Side-chain substitutions in a nanobody against mycobacterial thioredoxin

This site on a thioredoxin from Mycobacteriaceae posed a problem of mixed chemistry. Nonpolar side chains from strands and helices lay among charged groups and exposed backbone, so a binder had to cover greasy surface while leaving polar atoms with partners or access to water. All structures and binding effects described here were inferred by computation, and none was observed in an experiment.

Target sequence: MTTQDITAERFNETIINNEIVLVDFWASWCGPCRAFAPTFAASSEKHPDVVHAKVDTEAEQQLAAAADIRSIPTLMAFKKGKLVFNQAGALPPAALEELVQKVKEFDIDAAMAEQENGQPE

Starting nanobody sequence: QVQLVESGGGLVQPGGRLRLSCAASGFTSGITLMQWYRQSPGTERELVAAIDTFNGETDYGDSVKGRFTISRDNAKTTVYLEMNSLKPEDTATYYCSAIADLKRYWGRGTQVTVSS

Co-folded model of the target and the binder:
Amino acid sequence: MTTQDITAERFNETIINNEIVLVDFWASWCGPCRAFAPTFAASSEKHPDVVHAKVDTEAEQQLAAAADIRSIPTLMAFKKGKLVFNQAGALPPAALEELVQKVKEFDIDAAMAEQENGQPE
Amino acid sequence: QVQLVESGGGLVQPGGRLRLSCAASGFTSGITLMQWYRQSPGTERELVAAIDTFNGETDYGDSVKGRFTISRDNAKTTVYLEMNSLKPEDTATYYCSAIADLKRYWGRGTQVTVSS
Repeated sequence: MTTQDITAERFNETIINNEIVLVDFWASWCGPCRAFAPTFAASSEKHPDVVHAKVDTEAEQQLAAAADIRSIPTLMAFKKGKLVFNQAGALPPAALEELVQKVKEFDIDAAMAEQENGQPE
Repeated sequence: QVQLVESGGGLVQPGGRLRLSCAASGFTSGITLMQWYRQSPGTERELVAAIDTFNGETDYGDSVKGRFTISRDNAKTTVYLEMNSLKPEDTATYYCSAIADLKRYWGRGTQVTVSS
């Protein structure tokens, strides 16, 4: 079992101390959240190098508000402490796997660089 | 369709001020980062300012620190660049940029000219 239930107190340290963190914002009354949980858990088993965190929005109402959660489930991804993915709704297993690969490949340092060559297209 | 539309550019005297706006529309995934870049002829494009959409943290290029401020509106669909104490060196095309779904998007740019 590799998913982690995290509280508001541990949220920032989790994001900062791990290179890649996925966060599933959920609640027990949310049918789609419960349906997504097995997909998220399977991903955590396949990718032990990626933190799979779960935030119960009923228990962590202030964190959910600060994160601007307007519907659940919502999936966020953080890389090197920065938000890199934010989407309401569950993902099918193939889409979640694709997301993990895209996050691993995403160059956040280049995205924050002071210079880029060429003109935008 | 995804769009970033800049506005607010123009001609201004040294020491003047301008406010640029960038309106984002058509995004189905949440925007995670919004930035302003600028480029003048013969130079590389440079980062001017960035704002993280999760926690609101901002970052600035060294040449504009203390003079420029990036912010977002309450609806979080528009980003602004307040430019104060403008110098001729600030003359450039200013581009809005956003990252969503791990992809970078660019606006078309708005011209800022600082000249007597």

Residues were numbered sequentially along each chain, without an antibody numbering scheme. The nanobody's CDR1 lay along the target strand from Lys82 to Gln87, CDR2 reached a nonpolar patch around target Phe78, and CDR3 met the helix bearing target Lys102. Every substitution was in the binder, and each design was built from and compared with the incumbent, the best design up to that point.

T32I in the binder was expected to lower affinity for the target sharply. Thr32, in CDR1, had rested against target Leu83, Val84 and Phe85, and with isoleucine no reliable pose emerged. A greasier residue might have seemed suited to these neighbours, and the old contacts did not explain the failure.

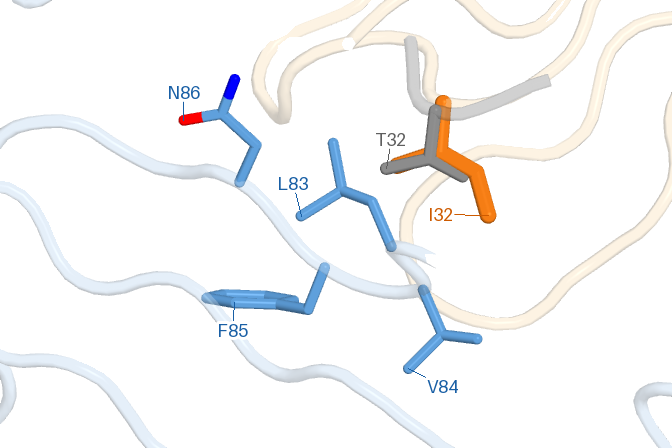
T32I beside target Leu83, Val84, Phe85 and Asn86, with the old side chain gray, the new one orange and target residues blue. Here and below, any dashes link polar atoms that lie close in one sampled model; the text counts only contacts that most of the models share.

Predicted binding under T32W was severely impaired. The complex could no longer be placed with confidence. An indole is far larger than threonine, and there was probably too little room for it against the target strand.

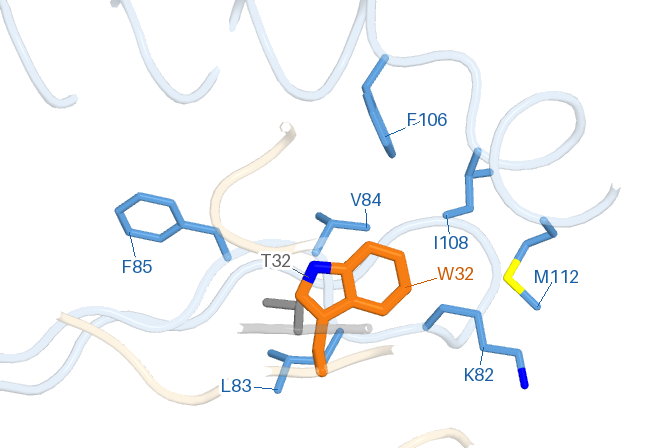
T32W near target Lys82 to Phe85, Phe106, Ile108 and Met112.

The F54L+L102D variant probably bound the target much worse. Phe54, in CDR2, had filled the patch formed by target Phe11, Ala67, Met76, Phe78 and Leu83. Leu102, in CDR3, had touched target Val84, Lys102, Val103 and Phe106. No dependable pose remained, and either the lost ring or a carboxylate among nonpolar groups could have been responsible.

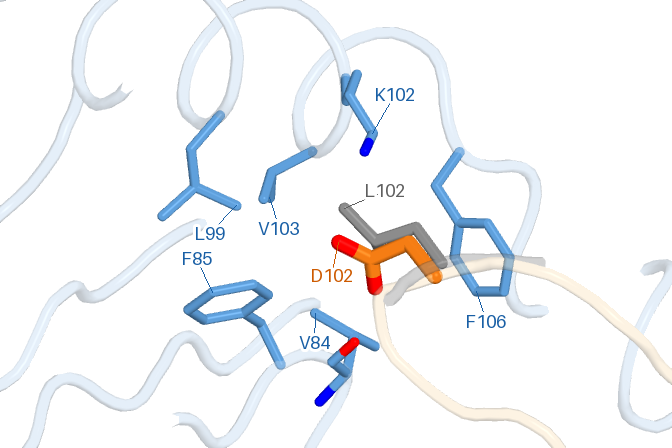
L102D, laid onto the earlier design's pose, near target Val84, Phe85, Leu99, Lys102, Val103 and Phe106.

Under S29Y+L102D, modelled binding was far worse. The substitutions replaced CDR1 Ser29, which had hydrogen-bonded to target Gln87, and again put aspartate at binder position 102. The pose was again unresolved. This recurrence suggested that target Lys102 could not compensate for a charge in such greasy surroundings, although the aspartate was never tested alone.

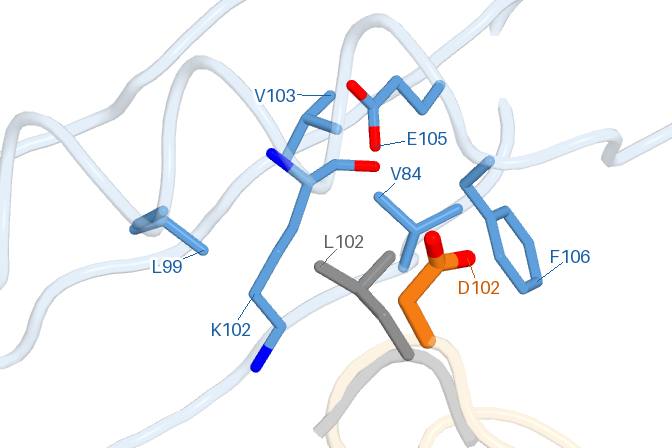
L102D, laid onto the earlier design's pose, near target Val84, Leu99, Lys102, Val103, Glu105 and Phe106.

T32V+L102W was expected to strengthen the complex. Binder Trp102 kept the leucine's partners and also reached target Phe85 and Leu99, while Val32 touched target Lys82 and Val84. As the pose shifted, the backbone hydrogen bond to target Asn86 passed from binder Gly30 to Ser29, and binder Gln35 lost its bond to target Ala111. Broader coverage by the indole was a plausible benefit, but the two effects were not separated. This design became the incumbent.

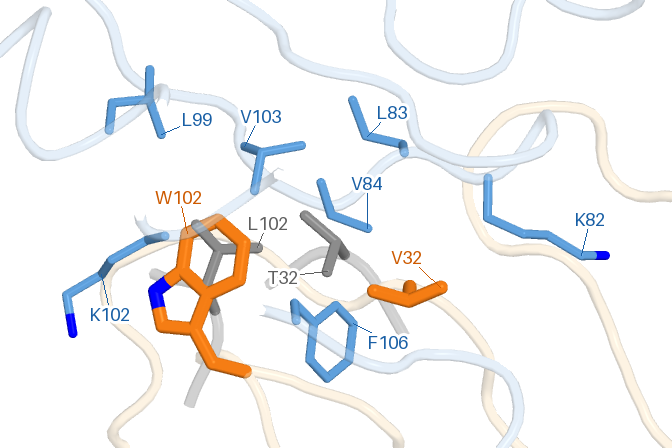
T32V+L102W with target Lys82, Leu83, Val84, Leu99, Lys102, Val103 and Phe106.

S29P+G30R was expected to lower affinity greatly. Binder Ser29 had touched target Phe85 and bonded to the Asn86 backbone, whereas proline, which has no amide hydrogen, found no stable contact. Arg30 replaced a glycine without a steady partner but only grazed target Asn86. In this pose, CDR1 apparently surrendered its hold on the strand for little return.

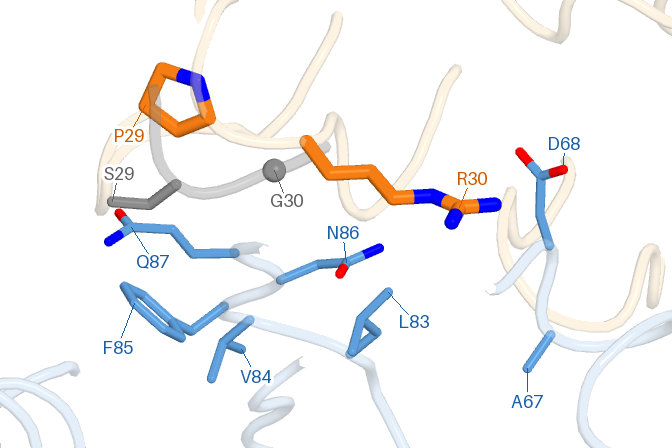
S29P+G30R near target Ala67, Asp68 and Leu83 to Gln87.

Predicted binding under G30R+D52W was greatly improved. In CDR2, Asp52 gave up a salt bridge with target Lys82, and tryptophan spread across that lysine, Ile108 and Met112. Binder Arg30 now paired with target Asp68 and leaned on Asn86, despite the nearby positive charge of target Arg70. The pose moved, restoring the bond from binder Gln35 to target Ala111 and bringing binder Val32 against target Leu83 and Phe85, while Ser29 lost its hold on the strand. Both the new nonpolar coverage and the ion pair may have contributed, and both substitutions entered the incumbent.

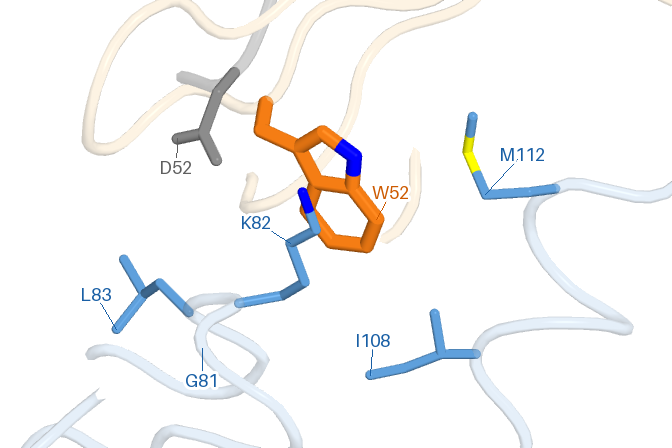
D52W with target Gly81, Lys82, Leu83, Ile108 and Met112.

The V32I+W52R variant probably bound much worse. Binder Ile32 retained the valine's partners, but Arg52 lost target Ile108 and Met112 and placed a positive charge beside target Lys82. The pose shifted, and framework contacts with target Glu116 disappeared. Repulsion and lost coverage at position 52 seemed the likelier causes, though isoleucine had also fared badly earlier.

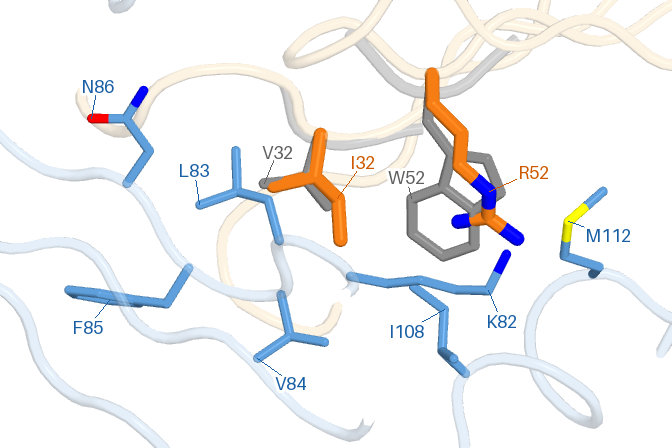
V32I+W52R near target Lys82 to Asn86, Ile108 and Met112.

Under W52A, modelled binding was far worse, and no credible pose was found. A methyl group could hardly span target Lys82, Ile108 and Met112 as the indole had. This single substitution showed that the incumbent's predicted binding depended heavily on Trp52.

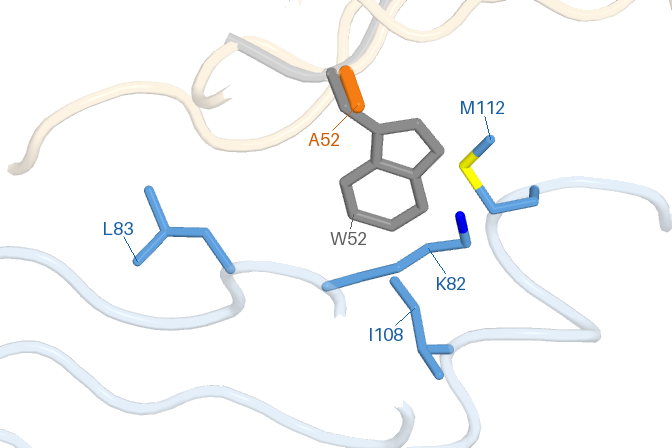
W52A near target Lys82, Leu83, Ile108 and Met112.

F54Q+D59P was expected to weaken the complex considerably. Binder Gln54 still touched target Phe78 and Leu83 but no longer reached Phe11, Ala67 or Met76. Pro59, also in CDR2, met target Met112 as the aspartate had, while framework contacts with target Glu114 and Glu116 were lost. A polar amide was probably a poor filling for the nonpolar patch, although the proline might also have disturbed the backbone.

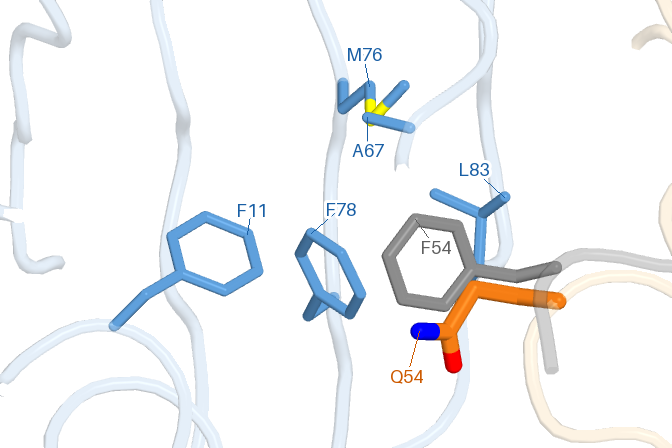
F54Q with target Phe11, Ala67, Met76, Phe78 and Leu83.

L33R+E57D was expected to lower affinity sharply. CDR1 Leu33 had lain against target Met112, and arginine instead formed a salt bridge with target Glu114. In CDR2, Asp57 preserved the glutamate's pairing with target Lys82. Binder Gln35 lost its bond to target Ala111, and Val32 left target Phe85. The added ion pair apparently did not repay these losses.

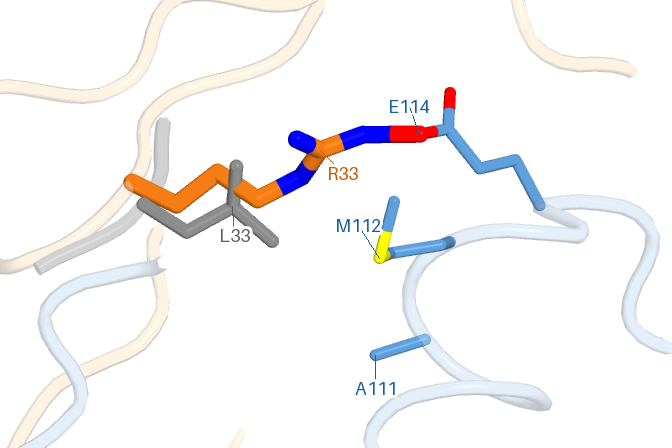
L33R near target Ala111, Met112 and Glu114.

Predicted binding under W52D+W102L was severely impaired. Both positions reverted to their starting residues. Binder Asp52 only brushed target Lys82, and Leu102 fell short of target Phe85 and Leu99. The pose shifted and framework contacts with the target's acidic tail were lost. The result supported the value of the tryptophans together, without weighing one against the other.

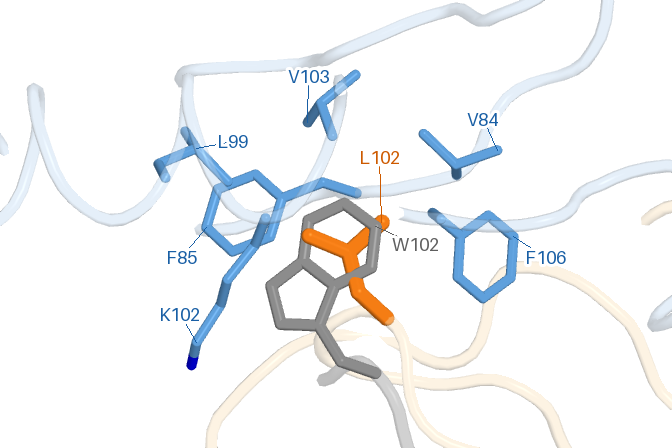
W102L with target Val84, Phe85, Leu99, Lys102, Val103 and Phe106.

The V32F+W52I variant probably bound far worse. It yielded no trustworthy pose. Phenylalanine may have crowded the target strand where binder Val32 had fitted, and isoleucine, though nonpolar, may have lacked the reach of Trp52 across target Lys82, Ile108 and Met112.

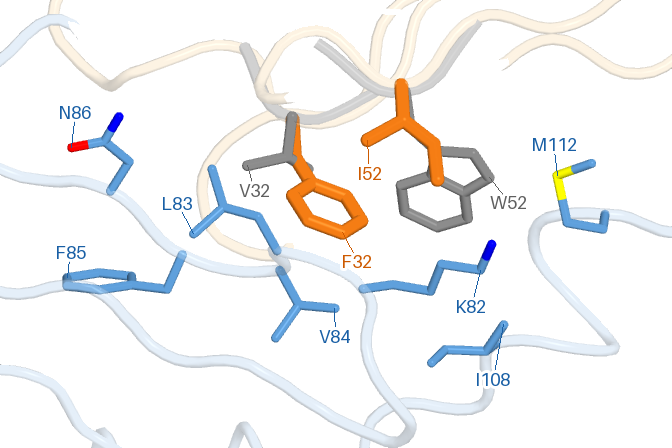
V32F+W52I, laid onto the earlier design's pose, near target Lys82 to Asn86, Ile108 and Met112.

Under S29P, modelled binding was better. Binder Ser29 had by now only skimmed target Gln87, whereas the proline ring settled against both Phe85 and Gln87. Binder Arg30 gained a hydrogen bond to the target Asp68 backbone and contact with Arg70, and the backbone of framework Ala75 also bonded to target Arg70. Proline had fared badly alongside G30R before Trp52 was present, but in the shifted pose it had no serine backbone bond to displace, which may explain the difference. This design became the incumbent.

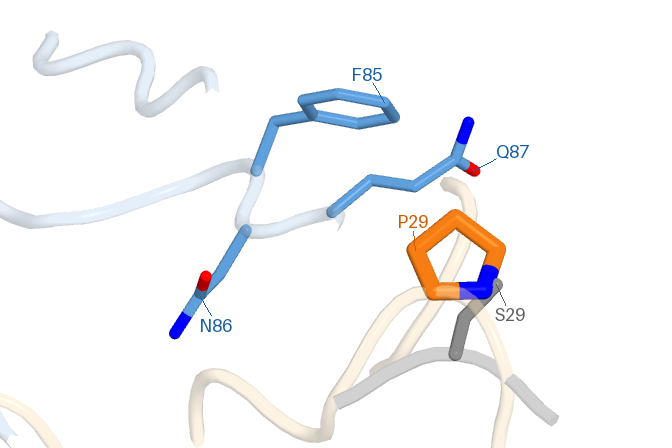
S29P with target Phe85, Asn86 and Gln87.

V32M+E57Y was expected to weaken the complex greatly. Binder Met32 kept target Val84 and reached Phe106 but left Leu83 and Phe85, and binder Pro29 lost its contacts too. Tyr57 lay against target Lys82 without the glutamate's salt bridge. The longer side chain may have unseated CDR1, with the missing charge adding to the cost.

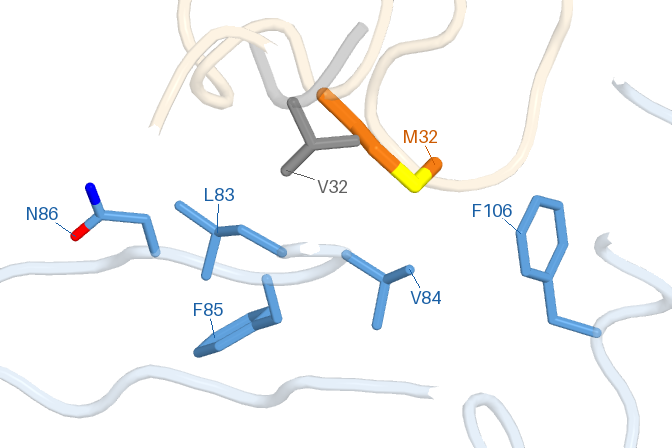
V32M near target Leu83 to Asn86 and Phe106.

L33F+I99Y was expected to lower affinity, though less steeply. Binder Phe33 added target Ala111 to the leucine's contact with Met112, while CDR3 Tyr99 kept target Phe106 but lost Ala111. Hydrogen bonds from binder Gln35 and Tyr37 to the backbone of target Ala111 and Ala113 disappeared. The rings may have nudged this segment away from its polar partners.

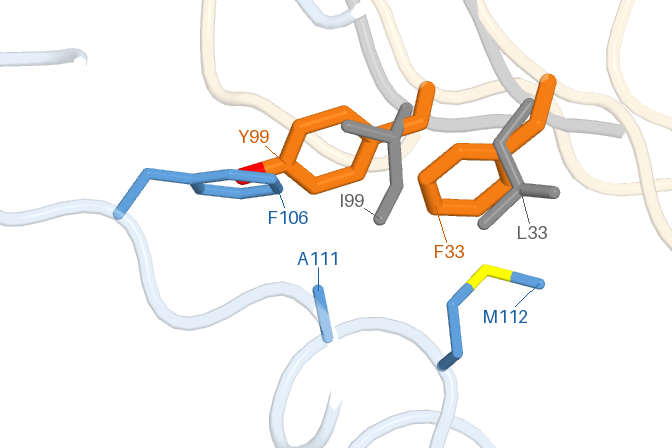
L33F+I99Y with target Phe106, Ala111 and Met112.

Predicted binding under P29D+F54L was badly impaired. Binder Asp29 kept target Gln87 but lost Phe85, and binder Arg30 lost its backbone bond to target Asn86. Leu54 touched target Ala67, Phe78 and Leu83 without reaching Phe11 or Met76. Both substitutions reduced nonpolar contact, so either could have contributed.

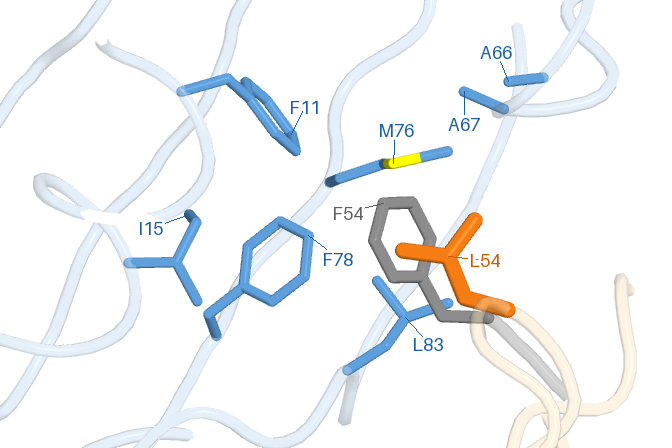
F54L near target Phe11, Ile15, Ala66, Ala67, Met76, Phe78 and Leu83.

The T53P+F54P variant probably bound much worse, and its placement on the target was uncertain. Binder Thr53 had made only glancing contact with target Leu83, but Phe54 had filled the adjoining patch. Consecutive prolines removed that aromatic ring and may also have distorted CDR2.

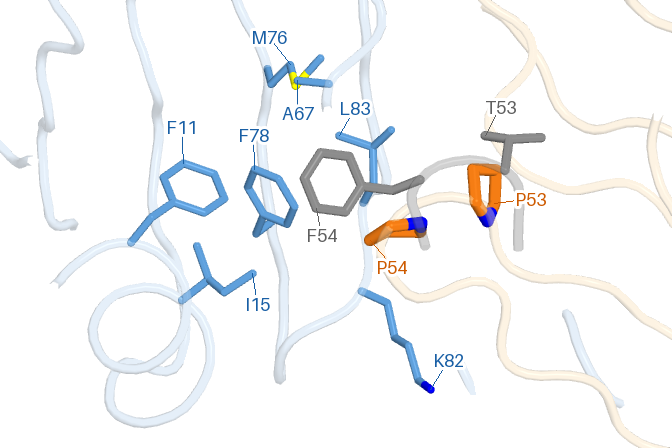
T53P+F54P, laid onto the earlier design's pose, near target Phe11, Ile15, Ala67, Met76, Phe78, Lys82 and Leu83.

The best design overall carried S29P+G30R+T32V+D52W+L102W. It was predicted to bind far better than the starting nanobody, and its interface was modelled with confidence.

Final nanobody sequence: QVQLVESGGGLVQPGGRLRLSCAASGFTPRIVLMQWYRQSPGTERELVAAIWTFNGETDYGDSVKGRFTISRDNAKTTVYLEMNSLKPEDTATYYCSAIADWKRYWGRGTQVTVSS

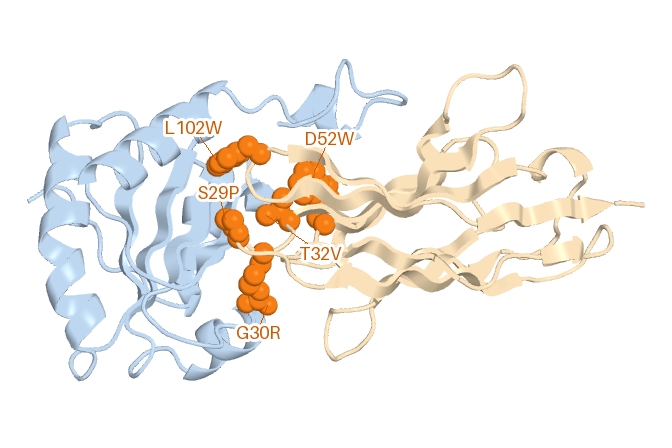
The final complex, with the target pale blue, the binder pale orange and side chains that differ from the start as orange spheres.

The predictions favored three aromatic anchors on the binder: Trp52 across target Lys82, Ile108 and Met112; Phe54 in the patch around target Phe11, Met76 and Phe78; and Trp102 between target Val84, Phe85 and the helix bearing Leu99 and Val103. Only Trp52 was tested by a lone substitution. Along the target strand they favored compact Val32 and, once Trp52 and Arg30 were in place, Pro29. At the margins, the preferred design paired binder Arg30 with target Asp68 and binder Glu57 with target Lys82. It also kept aliphatic Leu33 and Ile99, leaving binder Gln35 and Tyr37 able to reach the target backbone.

The predictions disfavored designs with anything larger than valine at binder position 32, smaller or charged replacements for the aromatic anchors, a positive charge beside target Lys82, or added bulk at binder positions 33 and 99. Many of these changes came in pairs, so the combinations were better supported than any single cause.